Interviewer: The target is a tetratricopeptide repeat protein from Gilvimarinus.

Target sequence: MKKVYILVSLLLFSGCSTQSEKSQVSMLDMMTSADSAYSDGRLGTAETLYLKVLERDPEYTEANLKLGNIYNRQGRLDAAASSYSEILKRNPDDARAWYNLSLTRFYQASATLEQGRHKVNSGSPYYSRLVNLHKYLLEVSSGIGDEENTP

Starting minibinder: MFDEKDIRKNLHAFFIYQILLIIARYGGISEEEFKEYVEKILSAKDEEEFKKYLDEFLSLAMDKKDPEIKEVYMRVLTKQFNLLKKEQ

The predicted pose of the binder on its target:
Amino acid sequence: MKKVYILVSLLLFSGCSTQSEKSQVSMLDMMTSADSAYSDGRLGTAETLYLKVLERDPEYTEANLKLGNIYNRQGRLDAAASSYSEILKRNPDDARAWYNLSLTRFYQASATLEQGRHKVNSGSPYYSRLVNLHKYLLEVSSGIGDEENTP
Amino acid sequence: MFDEKDIRKNLHAFFIYQILLIIARYGGISEEEFKEYVEKILSAKDEEEFKKYLDEFLSLAMDKKDPEIKEVYMRVLTKQFNLLKKEQ
Repeated sequence: MKKVYILVSLLLFSGCSTQSEKSQVSMLDMMTSADSAYSDGRLGTAETLYLKVLERDPEYTEANLKLGNIYNRQGRLDAAASSYSEILKRNPDDARAWYNLSLTRFYQASATLEQGRHKVNSGSPYYSRLVNLHKYLLEVSSGIGDEENTP
Repeated sequence: MFDEKDIRKNLHAFFIYQILLIIARYGGISEEEFKEYVEKILSAKDEEEFKKYLDEFLSLAMDKKDPEIKEVYMRVLTKQFNLLKKEQ
């Protein structure tokens, strides 16, 4: 009986303190702090704060966009793709999310082909296929951002 | 770093950066070497300087068995550099 009351009292006390601190920080305040950290180049801090926003709303558009950008800058392409994809769960018509996800998938394919070229023996019957596919992928991408040639 | 407010204007720089990062990752380039080359390449004042630093980087990061891929990298990234300079 005494042990049970002590455990319940400790849990309630700890819970109250933690909830009070969390209730004073809005999602907007966290986004403002995250954006400030990002602008200051404190990417680890920015990532942590964007992730806290996403704990409350996993599909929050601006937090996922910024987090995806952080992951891309770090070369964490799988994490970047996941961040952009979260936007599409609630907003399947978000053009920015589709564009950034598609670019990230292109970078993932390029990374896979670059790694494969280093791993596969040049005498393998598939080696020239890897090289050719890699060349075609890069050539197709050469027009990315060329507004004058966009249909 | 990239300007978040105008990410479309930085698309070409980001493309170049990301391709260089992929090459460095599998080419045995240290993080310190990568940062040095990225600074030189993205700060190049003209196409001649860009190609010079890019060729140095690719020669360091790639083995000689794929000269056609090196040529494609030179062509594709130079196109993106020229698009970047066109915005300036």

Designer: All structures and binding outcomes here are computed predictions, with no affinity measurements behind them.

Interviewer: The first variant makes I7V and E68N in the binder. I7 has no steady contact, while E68 rests against the target's V131 and K135. What happens?

Designer: The pair is predicted to be tolerated, with no real gain, so the starting sequence remains the working design. V7 stays free and N68 only grazes K135, suggesting that the glutamate's contacts are dispensable.

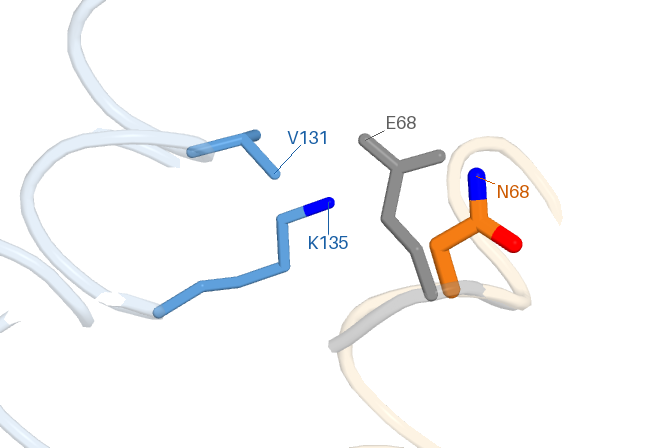
E68N beside target V131 and K135, with the old side chain gray, the new one orange and target residues blue. Here and below, any dashes link polar atoms that lie close in one sampled model; the discussion ignores those that don't recur across predictions.

Interviewer: What about F2E, I69W and K86E? F2 has no stable partner, I69 sits among target R117, V131, H134 and K135, and K86 forms a salt bridge with target E148.

Designer: This variant scores below the working design and is dropped. The new residues cannot be placed reliably. Tryptophan may crowd its site, or the charge reversal may repel E148, but no contacts are available to tell.

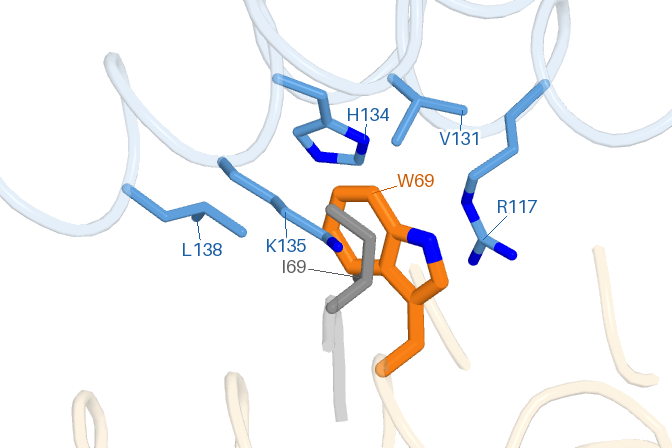
I69W with target R117, V131, H134, K135 and L138.

Interviewer: Binder R25 touches target G75 and hydrogen-bonds to its backbone. How does R25W fare?

Designer: The calculation is indifferent, and the substitution is not kept. Tryptophan finds no lasting contact, so the bond to G75 probably contributes little.

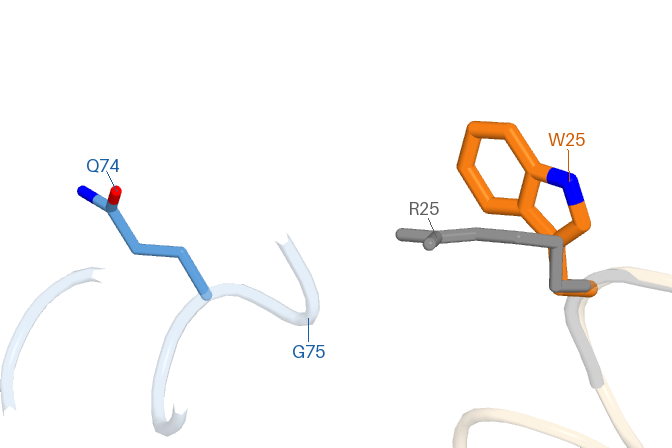
R25W near target Q74 and G75.

Interviewer: Take F14N, R25K and K65R together. F14 lies against target N72 and Y107, R25 has that G75 bond, and K65 bonds to the backbone of target R117 while leaning on Y127.

Designer: That combination is favored by the calculation and becomes the working design. N14 just brushes Y107, K25 lets go of G75, and R65 keeps the lysine's contacts. The contacts don't explain the gain, and no single substitution can claim it.

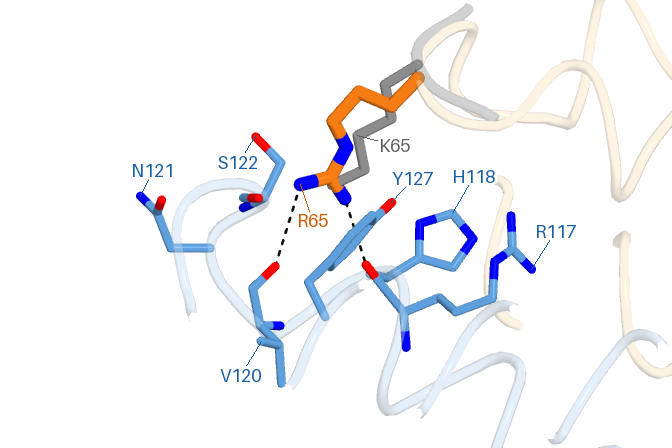
K65R with target R117, H118 and Y127.

Interviewer: Binder F15, in helix 2, nestles against target F106, S141 and I144. What does F15Y do?

Designer: It is predicted to strengthen binding and is carried forward. The ring keeps those neighbors, and tyrosine adds a hydrogen bond to S141. That likely suits a hydrophobic patch with a polar serine at its edge.

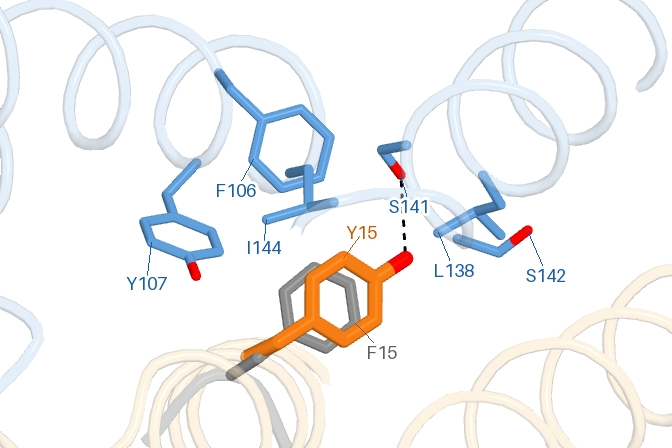
F15Y among target F106, S141 and I144.

Interviewer: And K79E, in helix 5, where the lysine lies against target S142?

Designer: It is predicted to weaken binding, so lysine stays. E79 has no steady contact, and the binder's V72 and V76 lose touch with target E139. A negative charge may be unwelcome near this acidic stretch, which includes E139 and D146.

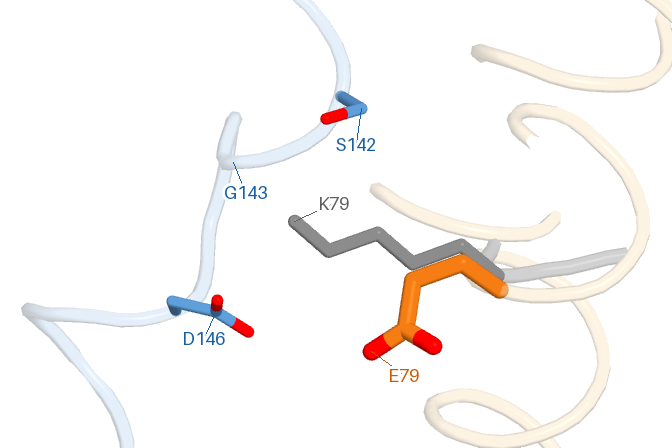
K79E near target S142, G143 and D146.

Interviewer: Now N14S, Q18Y, I19K and I22L, all in helix 2. N14 skims target Y107, and Q18 touches it while bonding to the backbone of N72. I19 meets F106 and Y107, and I22 spans Y107, S110, A111 and E114.

Designer: This variant scores far below the working design and is discarded. S14 loses contact, Y18 touches N72 and Y107 without the bond, K19 shifts to L138, and L22 retains only S110 and A111. Binder Y15 also loses F106 and I144. A charge in this hydrophobic patch is a plausible culprit, though it is not isolated.

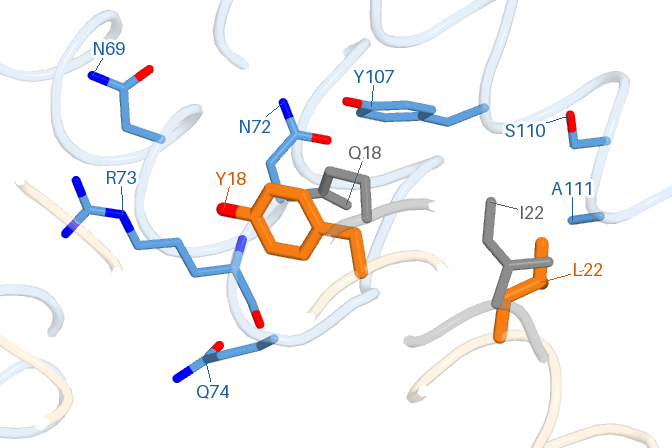
Q18Y and I22L with target N72, Y107, S110 and A111.

Interviewer: How about H12F, L21Q and D46N? H12 touches target G145, L21 touches target G75, and D46 has no steady partner.

Designer: They are predicted to be tolerated without benefit, and are left behind. F12 still meets G145, and N46 remains free. Q21 bonds to the backbones of R73 and G75, but binder Y17 loses its bond to R73, so the changes may offset each other.

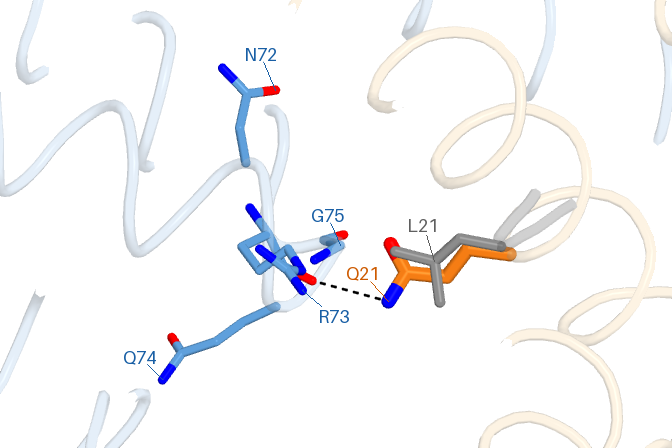
L21Q beside target R73 and G75.

Interviewer: Suppose we combine Y15F, Q18M, I19N and R65K. Y15 holds the target's F106, S141 and I144, Q18 bonds to N72, I19 meets F106 and Y107, and R65 bonds to R117 and Y127.

Designer: The calculation disfavors this set, so it is not adopted. F15 only touches S141, M18 keeps its neighbors without the bond, N19 grazes Y107 and L138, and K65 merely leans on Y127. Lost hydrogen bonds and thinner hydrophobic packing could both contribute.

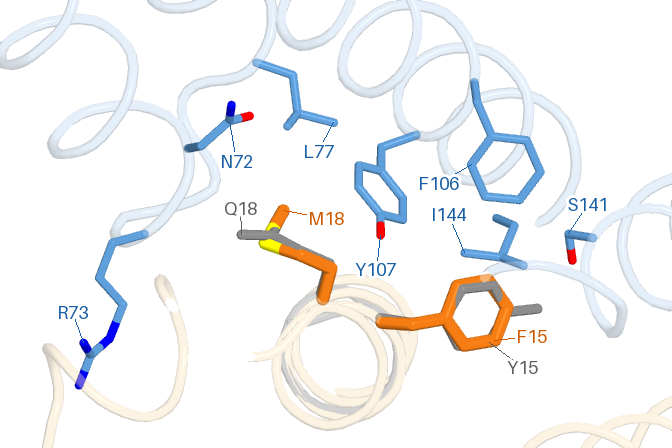
Y15F and Q18M with target N72, F106, Y107 and S141.

Interviewer: What of N14I with Y26S? N14 is at the fringe of target Y107, and Y26 covers target A111, E114, Q115 and H118.

Designer: The variant is predicted to bind more weakly and is set aside. I14 makes the same faint contact, while S26 hardly reaches E114, Q115 and H118. Losing the ring's broad coverage is the likelier cause, although both changed at once.

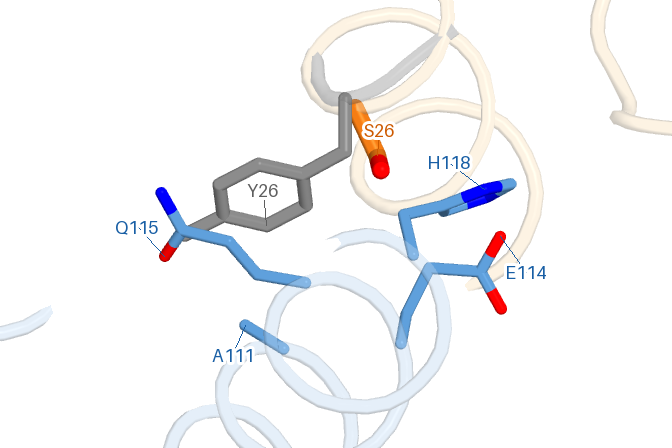
Y26S facing target A111, E114, Q115 and H118.

Interviewer: Consider D66E, K79A, Q80N and L83I. D66 has a salt bridge to target R117 and a bond to Y127. K79 touches target S142, Q80 bonds to the backbones of S142 and I144, and L83 rests on D146.

Designer: Together they are predicted to be very damaging, and none is kept. E66 preserves the bridge and bond, but N80 only skims S142. A79 grazes target N149, and I83 settles against it. The shorter side chains at 79 and 80 may leave helix 5 poorly anchored.

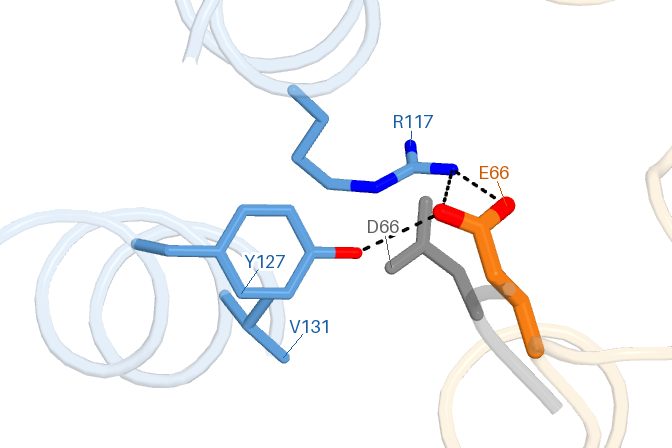
D66E with target R117, Y127 and V131.

Interviewer: And Y15F paired with Q80E? Y15 bonds to target S141, and Q80 to the neighboring S142 and I144 backbone.

Designer: It scores far below the working design, which stands. F15 keeps F106 and S141 but loses the bond and I144. E80 touches S142 and bonds to the G143 backbone instead. Phenylalanine was already disfavored at 15, and glutamate may add to the cost because it cannot donate hydrogen bonds as glutamine does.

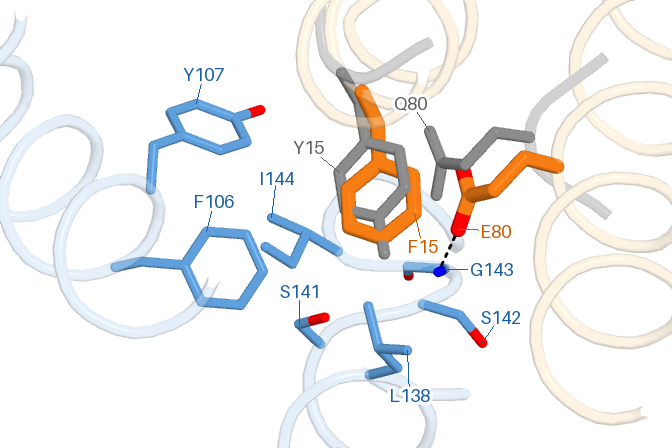
Y15F and Q80E with target F106, S141, S142, G143 and I144.

Interviewer: What comes of I19L and E87S? I19 lies against target F106 and Y107, and E87 has no lasting contact.

Designer: The pair is predicted to be advantageous, making this the working design. L19 now meets target L138, and S87 stays free. Lysine and asparagine also reached L138 in disfavored variants, so a nonpolar side chain may be what matters. Removing E87's charge could also help against an acidic target segment.

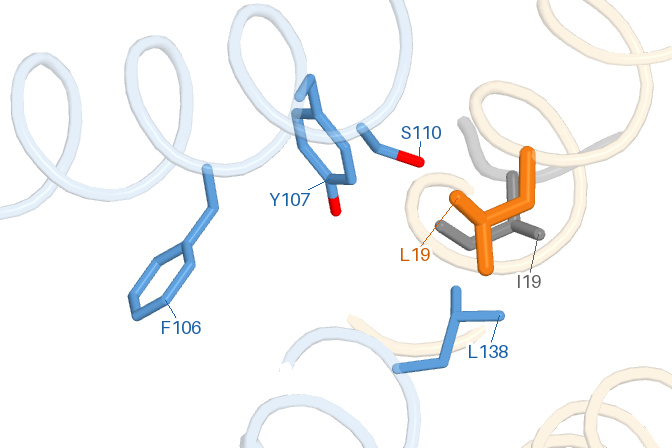
I19L among target F106, Y107 and L138.

Interviewer: Then I7L and I69Y, with I7 still unengaged and I69 among target R117, V131, H134 and K135?

Designer: This scores level with the working design and is not retained. L7 stays free, while Y69 keeps those neighbors and bonds to H134. Binder D66 trades R117 and Y127 for a bridge to K135, perhaps canceling any gain. An aromatic ring apparently can fit at 69.

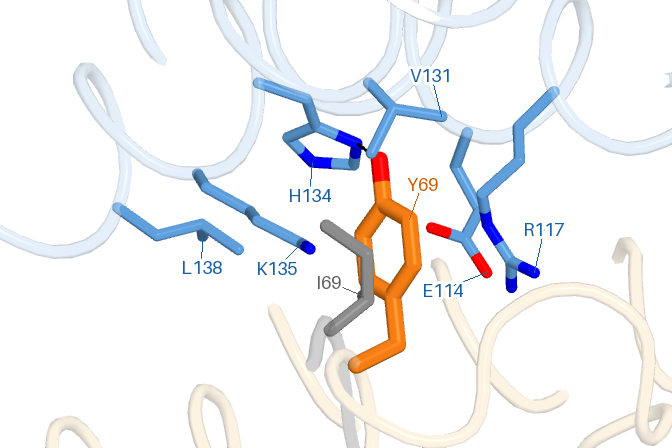
I69Y with target R117, V131, H134 and K135.

Interviewer: What does Q80T do alone, given the glutamine's bonds to the target backbone at S142 and I144?

Designer: It is disfavored by the calculation, so Q80 remains. Threonine makes no steady contact. With asparagine and glutamate also appearing in disfavored variants, the site seems to need both reach and a hydrogen-bond donor.

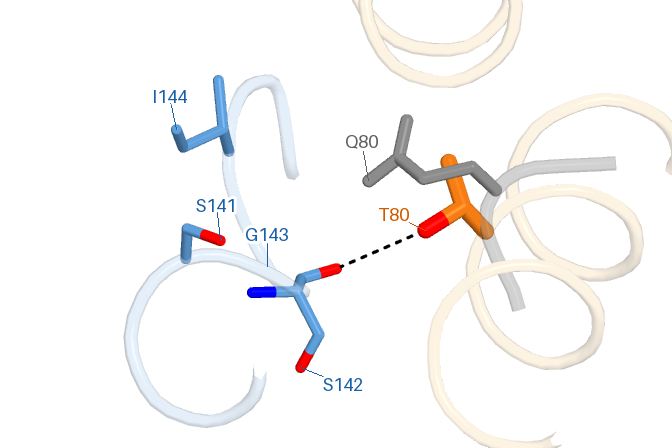
Q80T beside target S142 and I144.

Interviewer: Take K9E, Y17F, I69L and L83K. K9 has no stable partner, Y17 bonds to the backbone of target R73, I69 sits between target R117 and K135, and L83 touches target D146.

Designer: This variant is predicted to bind more tightly and takes over as the working design. E9 bonds to target Y38, and its helix 1 neighbors K5 and R8 gain contacts. F17 rests on R73, and L69 keeps R117, H134 and K135 but not V131. K83 bridges to D146 and bonds to the S142 and I144 backbone. New polar anchors at both ends plausibly help, though the credit cannot be divided.

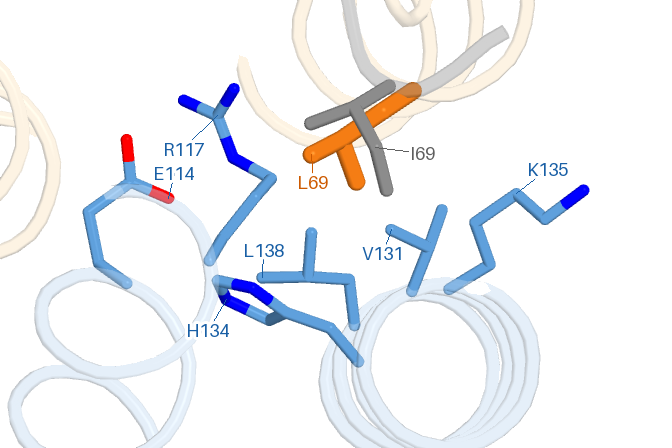
I69L with target R117, V131, H134 and K135.

Interviewer: How do R8F, Y15F, V72L and K83L fare? R8 bonds to target Y38 and touches L43 and R73, Y15 bonds to S141, V72 meets K135, L138 and E139, and K83 has its bridge and backbone bonds.

Designer: They are predicted to weaken binding greatly and are rejected. F8 retains only R73, and binder K5 and E9 lose Y38. F15 keeps its packing without its hydrogen bonds, L72 loses E139, and L83 simply touches D146. Stripping several polar anchors together probably accounts for the drop.

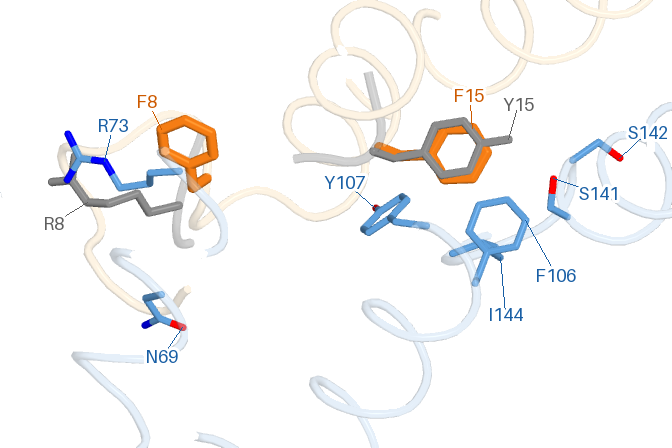
Y15F and R8F with target R73, F106, S141 and I144.

Interviewer: Which design is best overall?

Designer: The one carrying K9E, F14N, F15Y, Y17F, I19L, R25K, K65R, I69L, L83K and E87S. It scores far above the start, with a confidently predicted interface.

Final sequence: MFDEKDIRENLHANYIFQLLLIIAKYGGISEEEFKEYVEKILSAKDEEEFKKYLDEFLSLAMDKRDPELKEVYMRVLTKQFNKLKKSQ

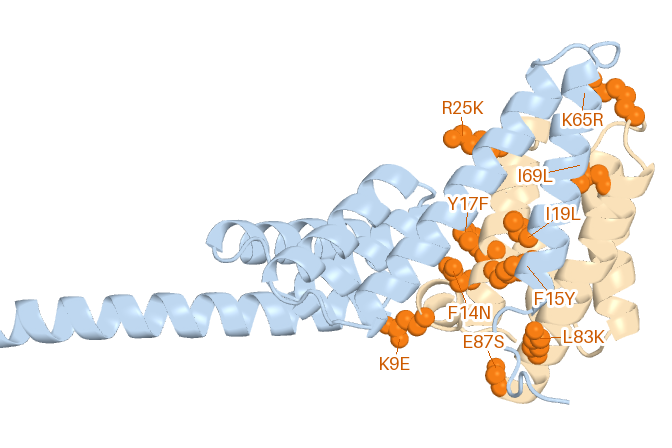
The final complex, with the target pale blue, the binder pale orange and side chains that differ from the start as orange spheres.

Interviewer: What does this target want from a binder?

Designer: The predictions favor a hydrophobic center held by polar anchors. In helix 2, they favor tyrosine at 15, packing with target F106 and I144 while bonding to S141. Nonpolar L19 and I22 and the broad ring of Y26 cover the adjoining target helices, and Q18 bonds to target N72.

In helix 5, they favor glutamine at 80 for the target's S142 and I144 backbone, flanked by lysines at 79 and 83, the latter pairing with D146. Binder L69, V72 and V76 supply packing, while R65 and D66 hold target R117 and Y127. In helix 1, R8 and E9 engage target Y38. Positions 7, 12, 25 and 68 appear more permissive.

Single substitutions argue against phenylalanine at 15, glutamate at 79 and threonine at 80. Combined variants argue, less firmly, against polar residues at 19, a small residue at 26, glutamate or asparagine at 80, and hydrophobic replacements for R8 and K83.